Researcher: The binder covers a patch of strands and loops on a PqqD family protein from Lachnospiraceae.

The target sequence is MRLKKEFMIREVAGQDVIVATGKEAMKYNGLLTVSPVGRFLLENYQNTQGIAELIQMVLDEFEVDRETAEKDTVGFTNTMLEHGFIEMDDPEKGW

The starting design, an 83-residue helical minibinder, is SWEEKLIEEFIDEFLKVLEEDLGIRISREEADKLIREKYEKFKKEFGKDRARSFLVELIVYFQEPDLRKEGIEALREFLRRFR

Computed backbone of the complex, before any changes:
Amino acid sequence: MRLKKEFMIREVAGQDVIVATGKEAMKYNGLLTVSPVGRFLLENYQNTQGIAELIQMVLDEFEVDRETAEKDTVGFTNTMLEHGFIEMDDPEKGW
Amino acid sequence: SWEEKLIEEFIDEFLKVLEEDLGIRISREEADKLIREKYEKFKKEFGKDRARSFLVELIVYFQEPDLRKEGIEALREFLRRFR
Repeated sequence: MRLKKEFMIREVAGQDVIVATGKEAMKYNGLLTVSPVGRFLLENYQNTQGIAELIQMVLDEFEVDRETAEKDTVGFTNTMLEHGFIEMDDPEKGW
Repeated sequence: SWEEKLIEEFIDEFLKVLEEDLGIRISREEADKLIREKYEKFKKEFGKDRARSFLVELIVYFQEPDLRKEGIEALREFLRRFR
């Protein structure tokens, strides 16, 4: 999985946000803020081979229990896929 | 509030763009009045979330060299539309 090239993450006024560029530019469908864990996930989708490895990275980086890490990682990933912000590396392979 | 911080950061970037790209110098007080008046009109027409998103996008575009021209064009339309 990876963040699509049309989007970037930037800090504005102390808040991390997803910003559209190119074809998606200036279409503003609402403010899309991300938490520190959300930013970490977006930065590491390309560095993992699956959701299980990504969850372990969250556990290693943040002070959260496994149940919370699993719930938040899966939930955030589903949201990113639904909004079209991230894409699968191989559409025939699940995440 | 975060919205107030956002408006202040936008005014800072707006002043930089005016001077550096357009050769225009105005006081911060003049910029503050202009931007807040336009922003309030934008909020009335498109809603709070869209107005905040627009300022966020412009700030980022002004800071990114490859996006700066597009940001300036969007700024021109913003100023023209909400006279």

What does that surface offer?

Modeller: The target's strands present M8, R10, V12, V17 and V19, and its loops add A13, A25, M26, Y28 and L31. The patch is largely nonpolar, and the binder meets it mainly with helix 3. Structures and effects alike come from computer prediction, with nothing measured in a lab.

Researcher: What does D49N do in the binder's helix 3?

Modeller: It is predicted to leave stability about unchanged. Both side chains only graze the target's G30 and L31, so the charge seems to matter little here. The starting sequence remains the working design.

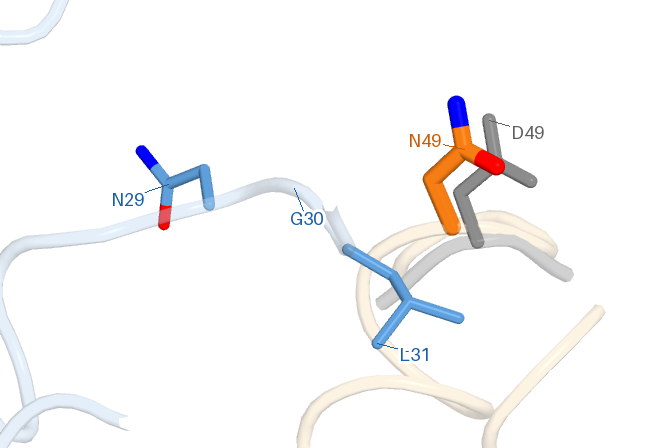
D49N beside target N29, G30 and L31, with the old side chain gray, the new one orange and target residues blue. Only one of the repeated predictions is pictured each time, with dashes for its possible hydrogen bonds; the text counts only contacts that most of the models share.

Researcher: And E64V+L67V, in the loop after helix 3 and in helix 4?

Modeller: This mutant is predicted to destabilize the complex. Valine 64 touches target M8 but gives up the salt bridge to target R10, while position 67 loses its light contacts. The missing charge pair is a plausible cause, though the swaps come together. Neither is kept.

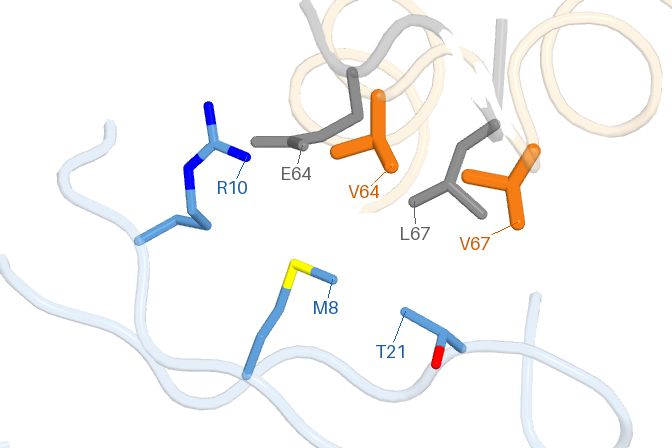
E64V+L67V with target M8, R10 and T21.

Researcher: What about S53G, in helix 3?

Modeller: The swap is predicted to stabilize the complex. Serine rests against target L31, which glycine only brushes. However, binder D49 now meets target G30 and hydrogen-bonds to the L31 backbone, and binder Y61 reaches target V19. Glycine usually costs a helix some stability, but here removing the side chain may let the helix sit closer. S53G enters the working design.

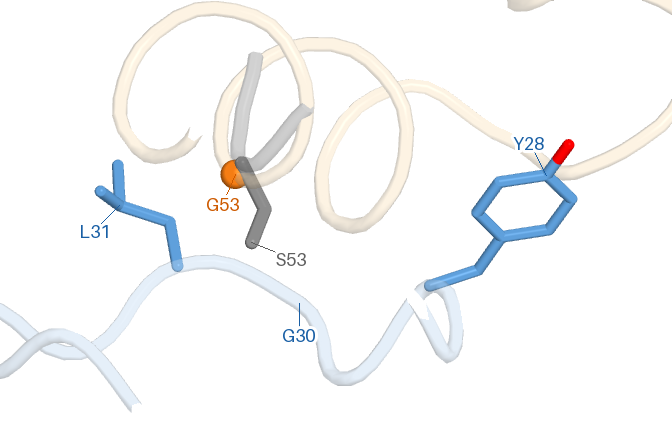
S53G near target Y28, G30 and L31.

Researcher: How does D49N+Y61F, both in helix 3, compare with that?

Modeller: Together they are predicted to stabilize the complex further. N49 keeps the hydrogen bonds to target L31 and also lies against it. F61 loses tyrosine's hydrogen bond to the target's A20 backbone but retains V19, T21, A25 and M26, mostly nonpolar neighbors that suit a plain ring. D49N was neutral before S53G, but its surroundings have changed, so neither swap gets sole credit. Both are carried forward.

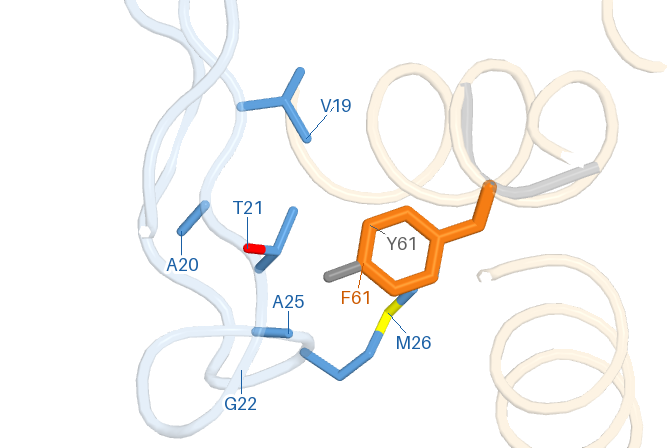
Y61F among target V19, A20, T21, A25 and M26.

Researcher: What happens with E9Q+R52L, in helices 1 and 3?

Modeller: Predicted stability hardly moves. Glutamine preserves the hydrogen bond to the target's A13 backbone, and leucine replaces arginine against target L31. With both contacts maintained, the working design stays as it is.

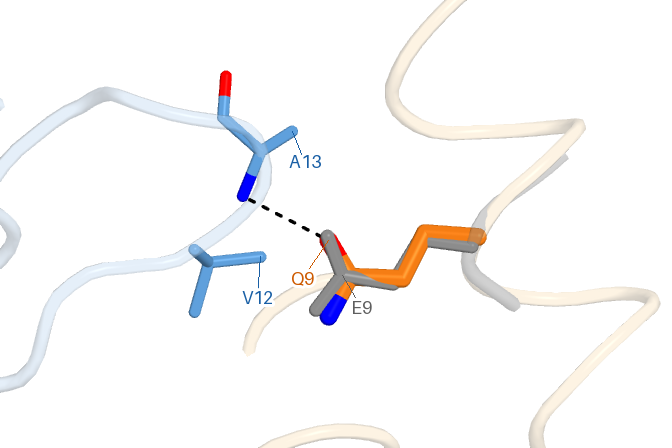
E9Q beside target V12 and A13.

Researcher: And W2F+L6M, in helix 1?

Modeller: No clear change is predicted. Phenylalanine covers target A13, Q15 and L31 as tryptophan does, without its hydrogen bond to A13, and position 6 stays peripheral. Binder R50 also loses its hydrogen bond to target Y28. The losses appear tolerable, but the pair is not adopted.

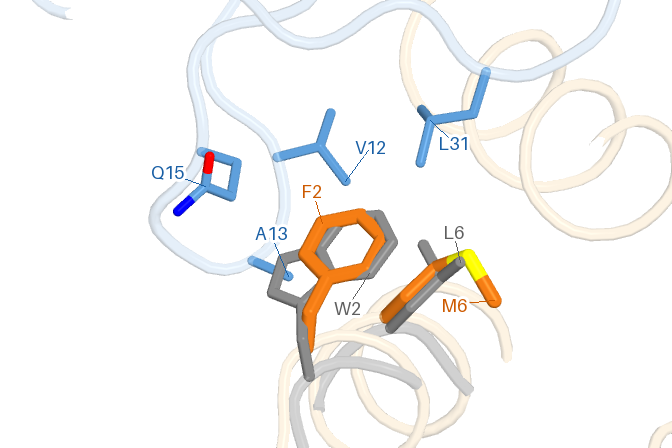
W2F+L6M with target V12, A13, Q15 and L31.

Researcher: What about L6I+A74V, in helices 1 and 4?

Modeller: The prediction is a destabilized complex. Position 6 still only skims the target, and position 74 still meets target M26. Binder W2 gains contacts, but N49 loses target G30 and a hydrogen bond to L31, and F61 loses target V19. These β-branched side chains may shift how the helices sit, though their separate effects are unknown. Both are dropped.

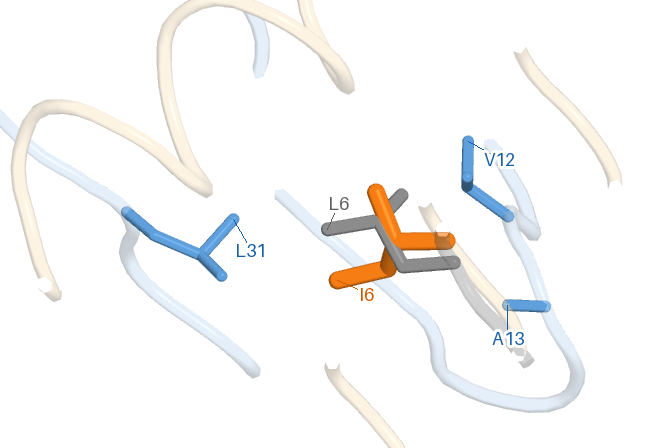
L6I near target V12, A13 and L31.

Researcher: What does E64R do in the loop?

Modeller: It is predicted to destabilize the complex. The salt bridge with target R10 gives way to two positive charges close together, and binder F61 and L67 lose target V19 and M8. Both valine and arginine here accompany a setback, which suggests the negative charge is useful. E64 stays.

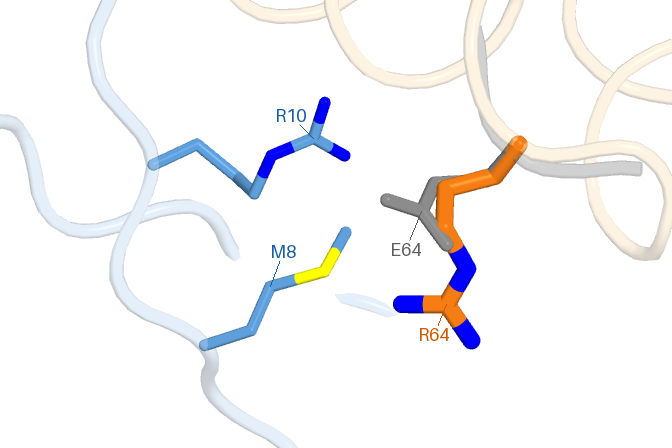
E64R with target M8 and R10.

Researcher: And R50I+F61M, in helix 3?

Modeller: Destabilization is predicted for this pair. Isoleucine still touches target Y28 but cannot make arginine's hydrogen bond to its backbone. Methionine keeps only M26 of the ring's target partners. New contacts elsewhere apparently fail to compensate, and the working design is unchanged.

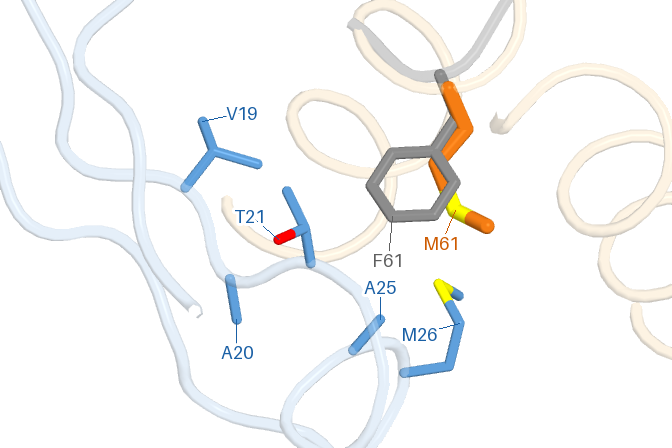
F61M with target V19, A20, T21, A25 and M26.

Researcher: How about E57R+F61G, in the same helix?

Modeller: That mutant is predicted to destabilize the complex severely. Glycine gives up all the ring's contacts, and arginine trades glutamate's hold on target M26 for a hydrogen bond to the A25 backbone. Binder R50 also loses target Y28, so the disruption seems to spread along the helix. Neither swap is retained.

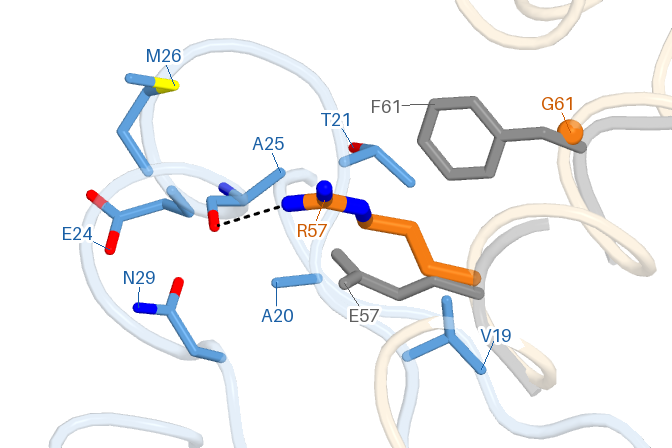
E57R+F61G with target V19, T21, A25 and M26.

Researcher: What does K5H do in helix 1?

Modeller: The complex is predicted to be about as stable as before. Either residue only grazes target A13. Binder F54 loses its contact with target M26, without an evident cost. The working design keeps lysine.

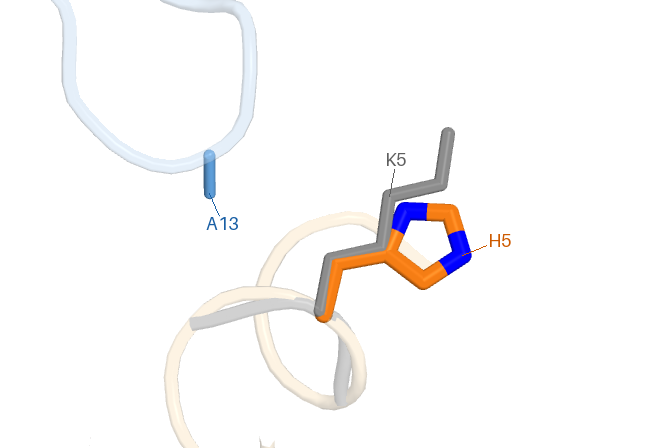
K5H beside target A13.

Researcher: And E57L+R81I, in helices 3 and 4?

Modeller: These swaps are predicted to destabilize the complex. Leucine loses both the packing and the backbone hydrogen bond to target M26. Position 81 stops brushing target Y28, binder F42 and F46 lose that tyrosine too, and R50 no longer hydrogen-bonds to it. A looser grip on this loop is a likely reason, whichever swap causes it. Both are left out.

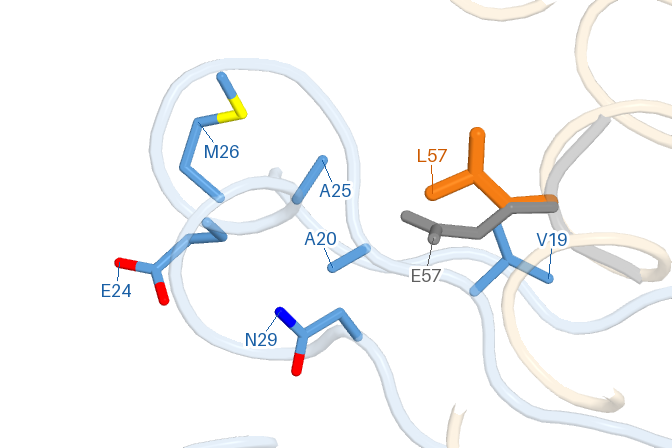
E57L near target V19, A20, A25 and M26.

Researcher: What about F54G, in helix 3?

Modeller: A destabilized complex is predicted. Phenylalanine lies against target M26 and Y28, whereas glycine reaches neither, and binder E57 loses its hydrogen bond to M26. Unlike serine 53, this side chain seems to fill space usefully, so it stays.

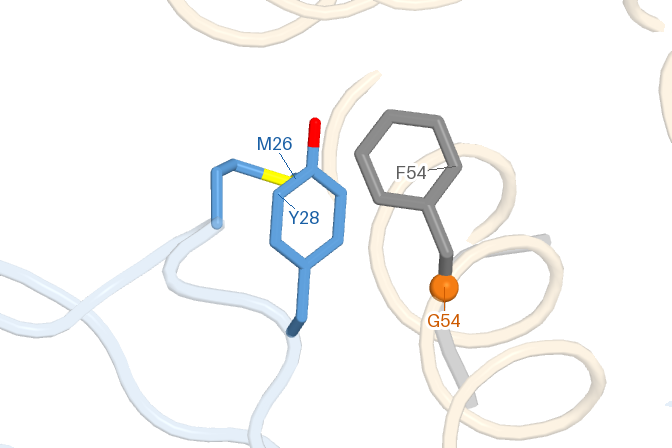
F54G with target M26 and Y28.

Researcher: And E70I, in helix 4?

Modeller: Its predicted effect is neutral. Glutamate only skims target G22 and A25, and isoleucine makes no lasting contact, so there seems little to lose. The swap is not kept.

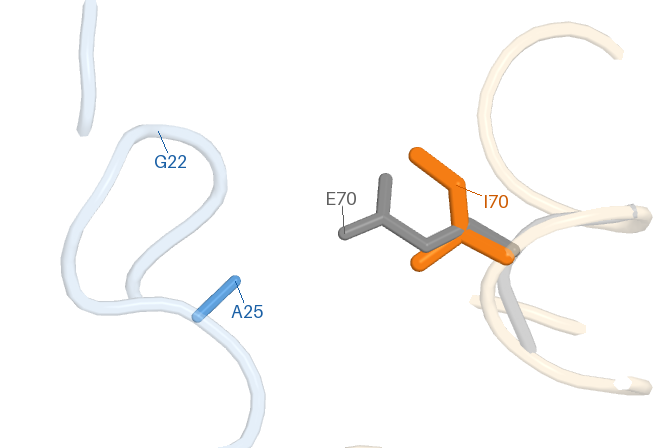
E70I near target G22 and A25.

Researcher: How does V60A+F61M fare in helix 3?

Modeller: It is predicted to destabilize the complex greatly. Alanine keeps target V19 but loses R10, and methionine touches only target A25. Binder V56, E57 and I59 lose packing as well. Trimming adjacent hydrophobic residues probably hollows out the interface, despite new hydrogen bonds nearby. V60 and F61 remain.

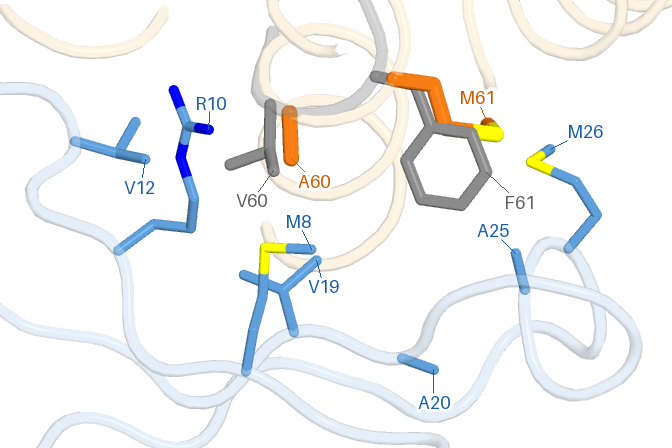
V60A+F61M with target R10, V19, A25 and M26.

Researcher: What does K5Y do in helix 1?

Modeller: Essentially nothing changes in predicted stability. Even this larger ring only brushes target A13, consistent with a position on the rim. Lysine stays.

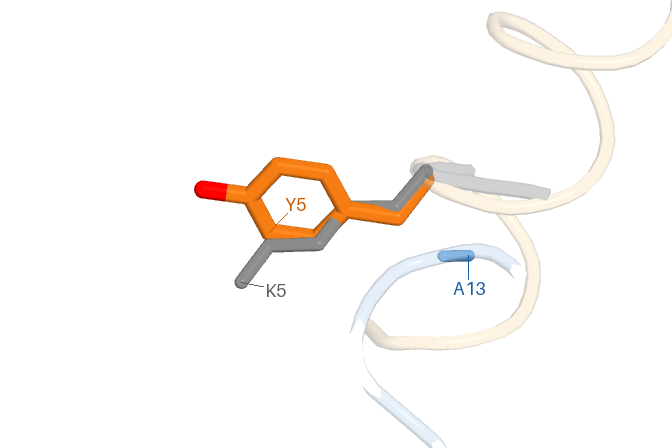
K5Y beside target A13.

Researcher: And E9R, in that helix?

Modeller: It is predicted neither to stabilize nor to destabilize the complex appreciably. The charge reverses and the hydrogen bond to target A13 disappears, suggesting that neither matters much. The working design keeps E9.

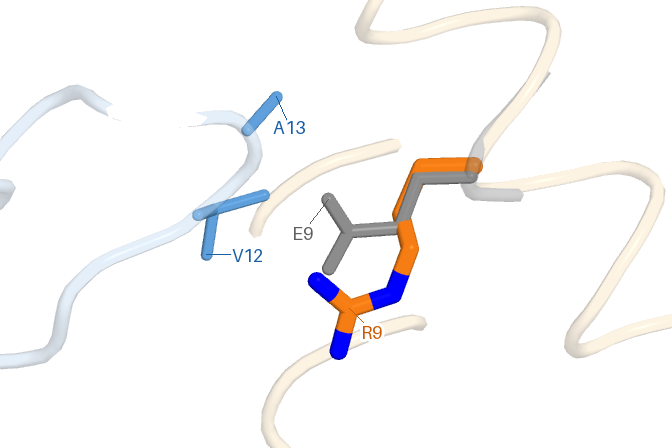
E9R near target V12 and A13.

Researcher: What about E9I?

Modeller: Predicted stability is again much the same. Isoleucine replaces the hydrogen bond with nonpolar contact against target A13, with no evident gain, so it is not adopted.

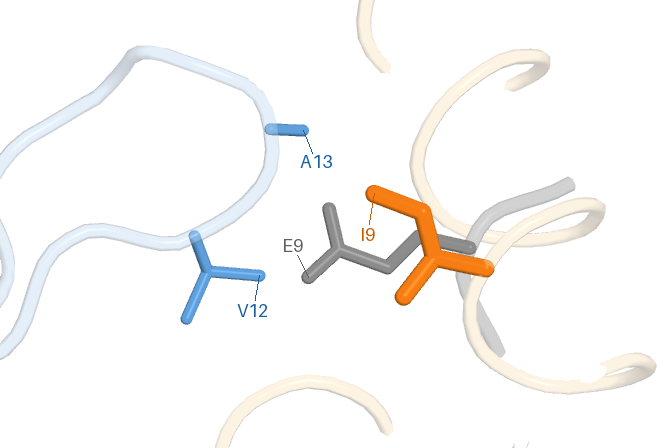
E9I near target V12 and A13.

Researcher: Which design comes out best overall?

Modeller: The one carrying D49N+S53G+Y61F. Its complex is predicted to be far more stable than the starting one, and its interface is modelled with confidence.

Its sequence is SWEEKLIEEFIDEFLKVLEEDLGIRISREEADKLIREKYEKFKKEFGKNRARGFLVELIVFFQEPDLRKEGIEALREFLRRFR

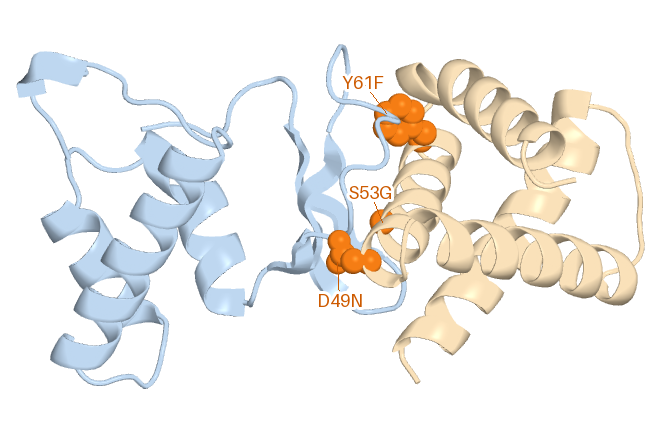
The final complex, with the target pale blue, the binder pale orange and the side chains of D49N, S53G and Y61F as orange spheres.

Researcher: So what does this target want from a binder?

Modeller: The predictions favor a closely seated helix 3. Glycine at binder position 53 appears to make room for N49 to hydrogen-bond to the target's L31 backbone. Large nonpolar rings suit position 54, against target M26 and Y28, and position 61, against target V19, T21, A25 and M26. Binder V56, I59 and V60 cover the target's strand valines.

Among polar contacts, the predictions favor an acid at binder position 64 facing target R10. Binder E57 and R50, which hydrogen-bond to the target's M26 and Y28 backbone, also look worth keeping, though they change only in paired swaps. Binder positions 5, 9 and 70 tolerate the replacements tried, without gain. The things to avoid are a positive charge facing target R10, stripping the ring from 54 or 61, and trading those polar contacts for hydrophobic bulk.